Designing a minibinder against a Pasteurellaceae thiol:disulfide interchange protein

The target was a thiol:disulfide interchange protein from Pasteurellaceae.

Target sequence: MKKILLAFASFFFLSSAQALELQEGKQYIELNQPHSVQTEIIEFFSFSCPHCFNFETKYQIPQKIKADLPKDATFKQYHVDWLGEEMVRAWSLAMILGIEEKVKMPLFEMIIEKRKAPTLDNIRDVFLANGVTAEQFDGGINSFAVTALTNKQITLAKKLGVRATPEFYVNGKYKVNGEGLSRSMDGFIKDYVETVKGLLQK

Starting binder: DDDDFDEFYDDFFRRRGRRNGPYGHVYDTMEYLFELVRDALRDDPDFDRVRRILRRLYQRFLETGDLAYFEEFRRIALRLLR

All structures were computer models, and all effects on binding were predicted from them rather than measured.

After F5I, D11R, F12N and L36E, the binder was predicted to hold the target far more loosely than the starting design did. The binder's Phe5 had rested against target Tyr59, Met185 and Phe188, Asp11 and Phe12 against His51, and Leu36 against Arg115. The mutant could not be placed reliably, so no single swap could be blamed.

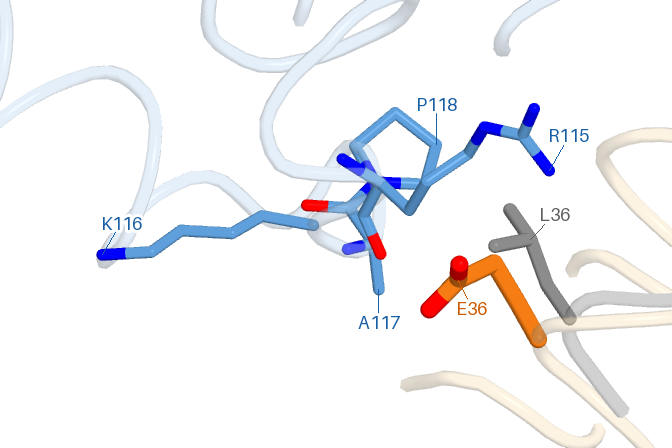
L36E is shown near target Arg115 and Ala117, with the old side chain gray, the new one orange and target residues blue. These views use one predicted model apiece and draw its polar contacts as dashes; the description keeps to bonds found in a majority of the models.

Relative to the starting design, H25Q made a better predicted binder. In the binder's second helix, His25 had touched target Trp82 and Ala164 and hydrogen-bonded to the Thr165 backbone. Glutamine kept these contacts and also bonded to the Thr165 side chain, probably because its flexible amide can both donate and accept hydrogen bonds. This mutant became the current lead.

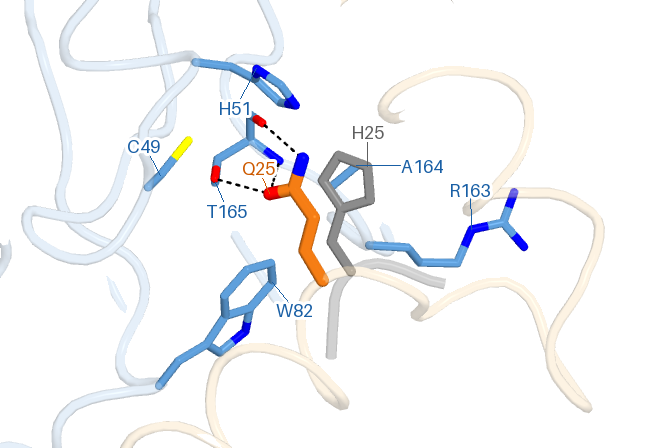
H25Q is shown with target Trp82, Ala164 and Thr165.

With V26I and E35D, predicted binding was tighter, and both swaps were carried forward. Binder residue 26 still lay against target Trp82, and residue 35 kept its salt bridge to Arg115. The larger isoleucine or shorter aspartate may have fitted more snugly, but the unchanged partners left the gain unexplained.

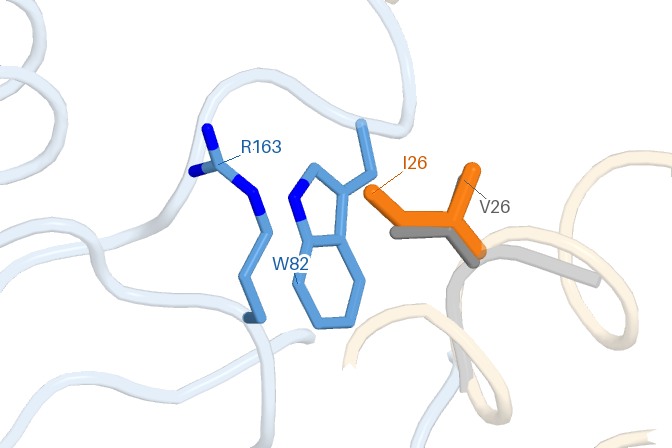
V26I is shown with target Trp82 and Arg163.

For D11H, F12Y, D35E and R74P, the predicted outlook was strongly negative, and no dependable complex emerged. Arg74, in the binder's fourth helix, had held target Asp81 through a salt bridge and a backbone hydrogen bond. Proline lacks that charge and disrupts helices, making it a plausible culprit, though the swaps beside target His51 and Arg115 could have contributed.

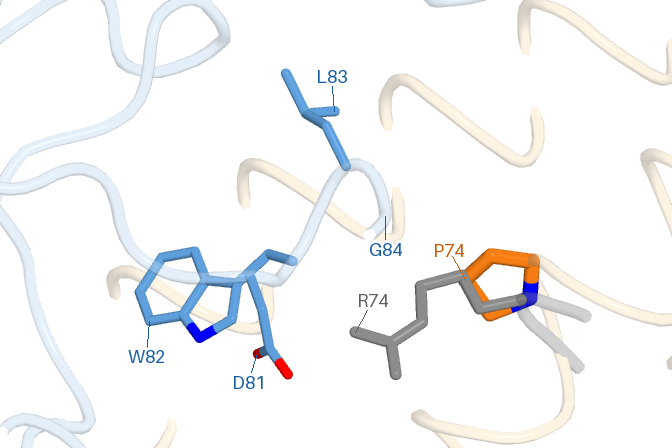
R74P is overlaid on the earlier design's pose, near target Asp81 and Trp82.

In the model, F8Y and Y23P appeared to leave the binder worse at binding. Phe8, in the binder's first helix, had nestled against target His51, Phe55 and Phe188, whereas tyrosine kept only His51. Its hydroxyl may have suited that aromatic patch poorly. The binder's new loop proline stayed against target Arg163 and added Ala164.

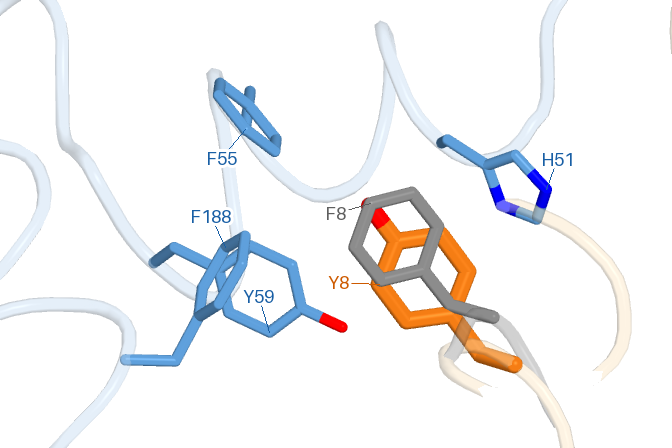
F8Y is shown with target His51, Phe55, Tyr59 and Phe188.

After Q25K, the binder was expected to grip more loosely than the current lead. Lysine still reached target Trp82 and Ala164 but lost the hydrogen bonds to Thr165. Its charged tip can only donate hydrogen bonds, so it was probably a poor substitute for the amide.

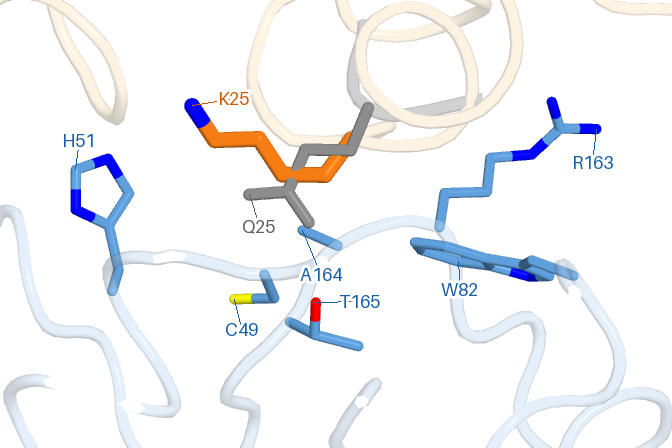
Q25K is shown with target Trp82, Ala164 and Thr165.

Relative to the current lead, F12M, I26Q, L78F and L81I made a much poorer predicted binder. In the binder's fourth helix, Phe78 left target Pro118 for Trp82, Leu83 and Gly84, while Ile81 only grazed Ala117. Binder Met12 lost target Thr165, though Gln26 gained a bond to the Arg163 backbone. Loosened packing around target Ala117 and Pro118 may have outweighed the new contacts.

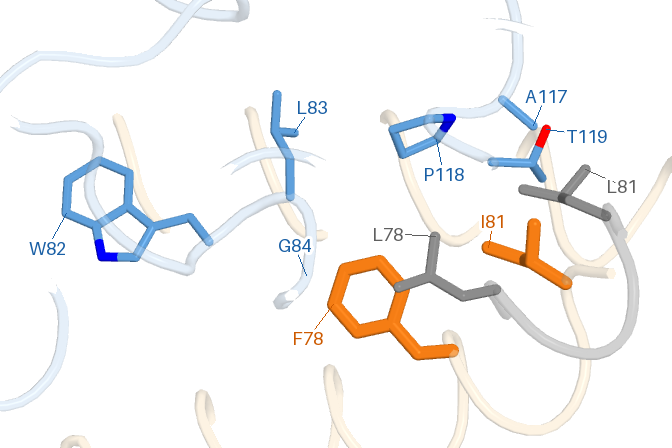
L78F and L81I are shown with target Trp82, Leu83, Ala117 and Pro118.

With L67Q and R74H, predicted binding was far looser, and the binder's position was uncertain. Its Leu67 had made no lasting target contact. Histidine is shorter than arginine and mostly neutral, so it probably could not sustain the salt bridge to target Asp81, although losing Leu67 might also have unsettled the binder's fold.

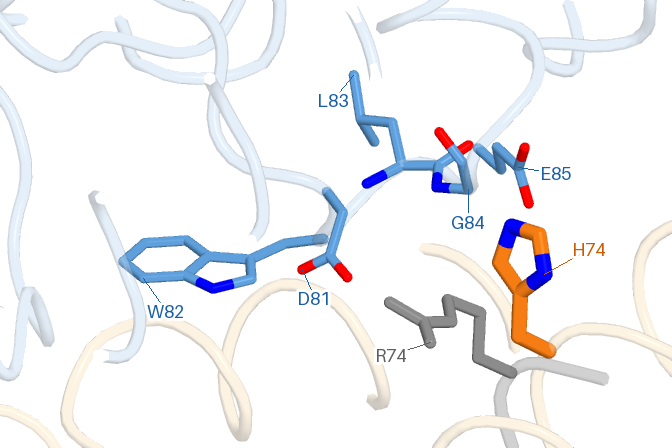
R74H is shown with target Asp81, Trp82 and Gly84.

For Q25V and L36F, the predicted outlook was negative. Binder Val25 touched target Cys49 and Trp82, but its hydrocarbon side chain could not bond to Thr165. Phe36 spread over target Ile111 and Arg115 through Pro118, while binder Tyr32 and Leu78 lost some contacts. The broader packing apparently did not repay these losses.

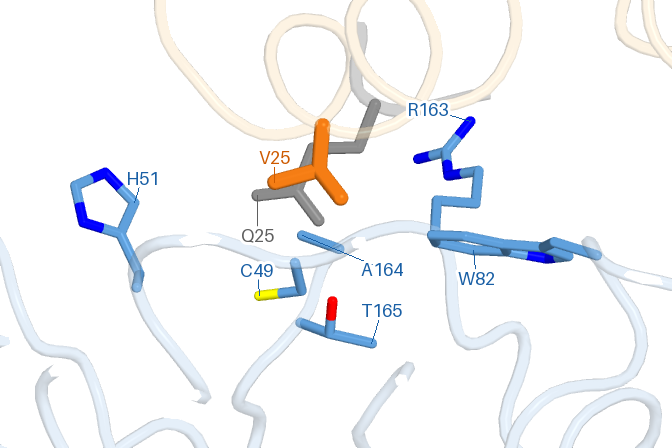
Q25V is shown with target Cys49, Trp82 and Thr165.

In the model, F8A, R14E, L33E and D35T appeared to leave the binder far worse at binding, with no trustworthy placement. The swaps removed the binder ring beside target Phe55 and Phe188 and the acid paired with Arg115, and put a charge near Trp82. Any relief from reversing binder Arg14, near the like-charged target Arg183, was evidently insufficient.

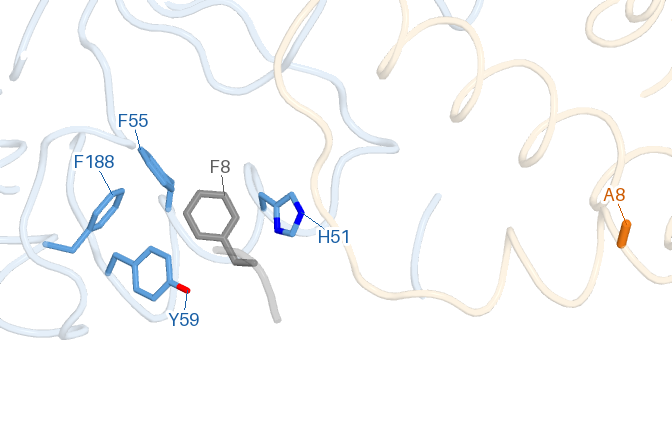
F8A is overlaid on the earlier design's pose, with target His51, Phe55 and Phe188.

After R14N, Q25E, I26A and L36K, the binder was predicted to hold on far more loosely, and its position was unresolved. Glu25 lacked the amide's hydrogen-bond donor, Ala26 offered target Trp82 less surface, and Lys36 put a positive charge where leucine had met target Arg115. Any of these could have hurt.

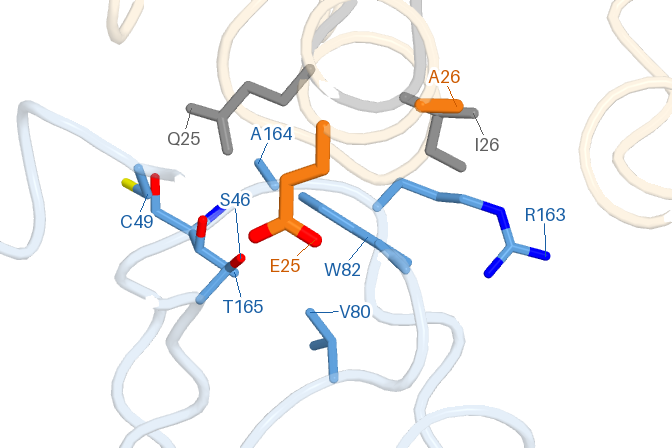
Q25E and I26A are overlaid on the earlier design's pose, with target Trp82 and Thr165.

Relative to the current lead, R74Q made a poorer predicted binder. Glutamine hydrogen-bonded to the backbone of target Asp81 and Trp82, but the salt bridge was gone. This lone swap suggested that arginine's charge mattered, as the proline and histidine mutants had hinted.

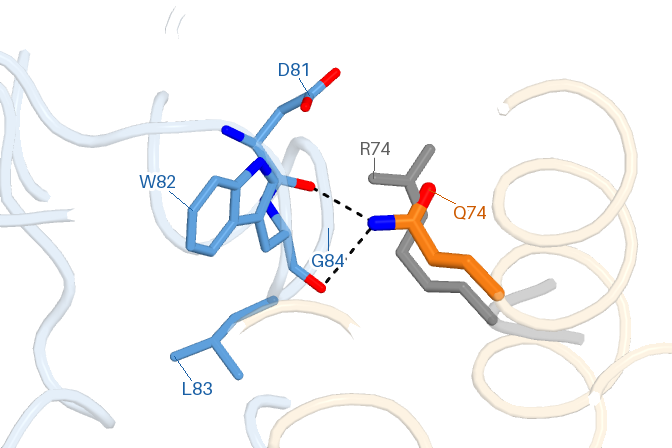
R74Q is shown with target Asp81 and Trp82.

With F5Y, F13S, Y32W and L36D, predicted binding was far looser, and no reliable arrangement was found. Binder Phe5 and Phe13 had both touched target Phe188, while Tyr32 and Leu36 had flanked Arg115. Added polarity at these nonpolar contacts, or tryptophan's bulk, may have been responsible.

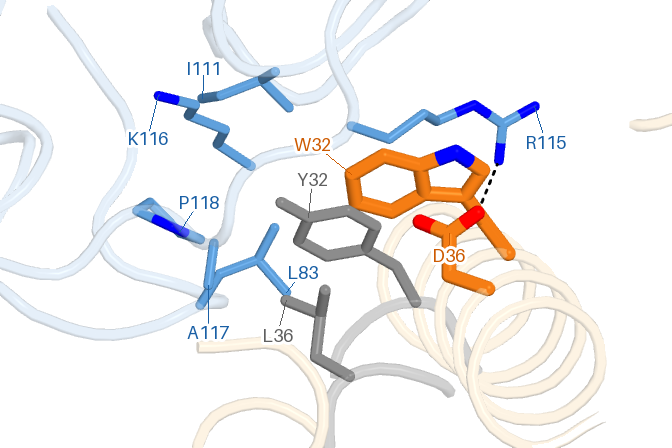
Y32W and L36D are shown with target Leu83, Ile111, Arg115 and Ala117.

For F12T, Y23P, T29V and Y32F, the predicted outlook was positive, and this mutant became the current lead. Binder Val29 stayed against target Trp82, with a methyl in place of threonine's hydroxyl, plausibly a better match for the ring. Phe32 kept target Leu83, Ile111 and Arg115 but gave up the bond to the Lys116 backbone. Pro23 remained against target Arg163, and Thr12 only brushed His51. No swap could be credited alone.

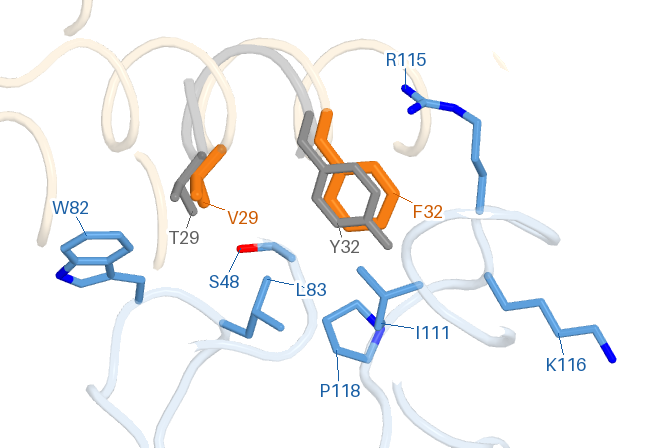
Y32F and T29V are shown with target Trp82, Leu83, Ile111 and Arg115.

In the model, R82Q appeared to leave binding no better or worse, and it was not kept. The binder's last residue lost its salt bridge to target Glu86 and merely skimmed Thr119. A charge pair at a mobile chain end may be worth little.

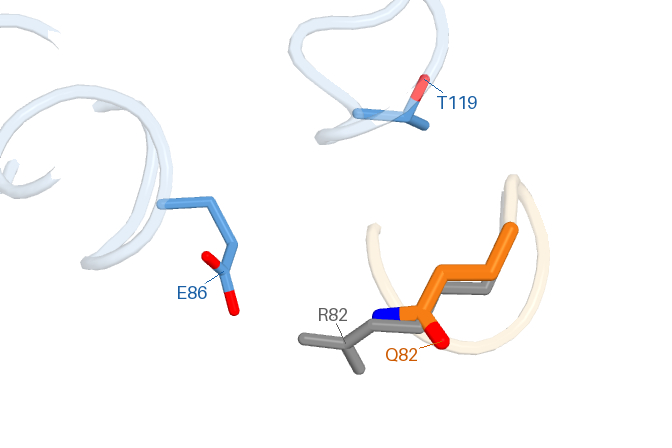
R82Q is shown with target Glu86 and Thr119.

After D2Y, F8Y, Y9H and F32Y, the binder was expected to hold about as tightly as the current lead, which stayed. The new first-helix residues made no lasting contact, giving up the target's aromatic patch and Glu179. Binder Tyr32 regained the bond to the target's Lys116 backbone and touched Pro118. The contacts did not explain why losing Phe8 cost so little here.

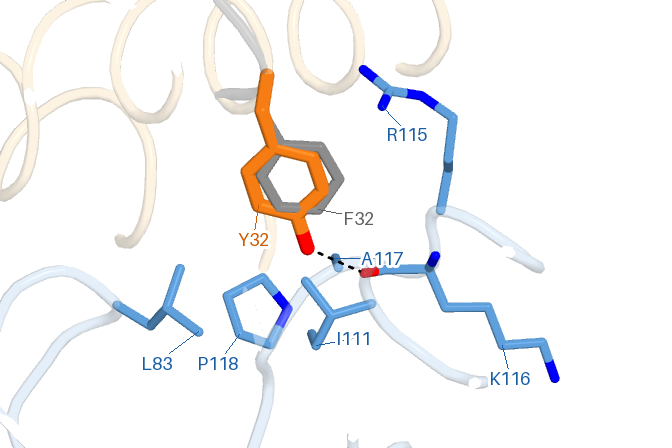
F32Y is shown with target Leu83, Ile111, Lys116 and Pro118.

Relative to the current lead, R14Q and F32Y made an equivalent predicted binder and were not kept. Binder Gln14 removed the like-charge pairing with target Arg183, and Tyr32 again bonded to the Lys116 backbone. Both looked helpful, but the tie suggested that neither mattered much.

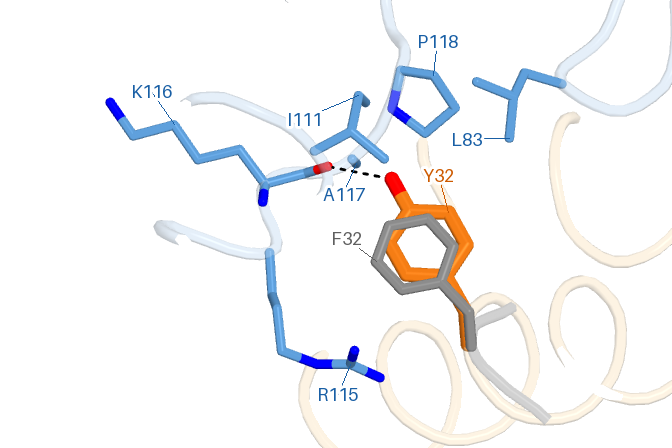
F32Y is shown with target Ile111, Arg115, Lys116 and Pro118.

With Y9K, P23D, V29Y and L67W, predicted binding matched the current lead, which was retained. Binder Asp23 formed a salt bridge with target Arg163, Tyr29 reached beyond Trp82 to Leu83 and Pro118, and Trp67 met Trp82. Meanwhile, binder residues 9 and 13 lost target Glu179, and Phe8 lost Phe188. Gains and losses may have cancelled.

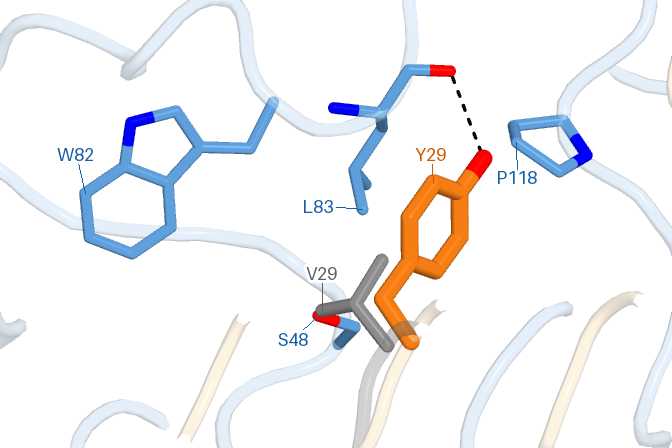
V29Y is shown with target Trp82, Leu83 and Pro118.

The best design overall carried F12T, Y23P, H25Q, V26I, T29V, Y32F and E35D. It had a confidently modelled interface and was predicted to bind far better than the start.

Final binder: DDDDFDEFYDDTFRRRGRRNGPPGQIYDVMEFLFDLVRDALRDDPDFDRVRRILRRLYQRFLETGDLAYFEEFRRIALRLLR

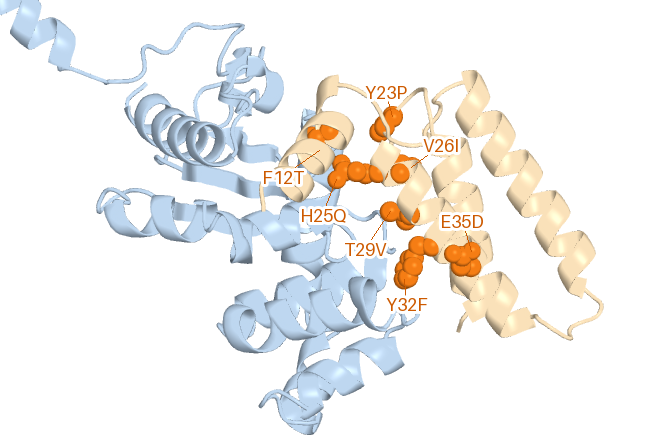
The final complex is shown with the target pale blue, the binder pale orange and side chains that differ from the start as orange spheres.

For this target, the predictions favored glutamine at binder position 25, bonding to target Thr165, and arginine at 74, pairing with target Asp81. Single swaps supported both choices. With less direct evidence, they favored nonpolar residues at 26 and 29 against target Trp82, phenylalanine or tyrosine at 32 against Leu83 and Ile111, aspartate at 35 beside Arg115, and leucines at 36, 78 and 81 along the loop bearing Ala117 and Pro118. Phenylalanines at binder positions 5, 8 and 13 covered the target patch around Phe188, though the evidence at 8 was mixed. Positions 9, 12, 14, 23 and 82 appeared more forgiving.

The predictions argued against losing the amide at 25 or the charge at 74. Charged residues at 36 also looked unfavorable, though they were only tried alongside other swaps. Extra contacts gave no predicted gain when they came with losses elsewhere on the interface.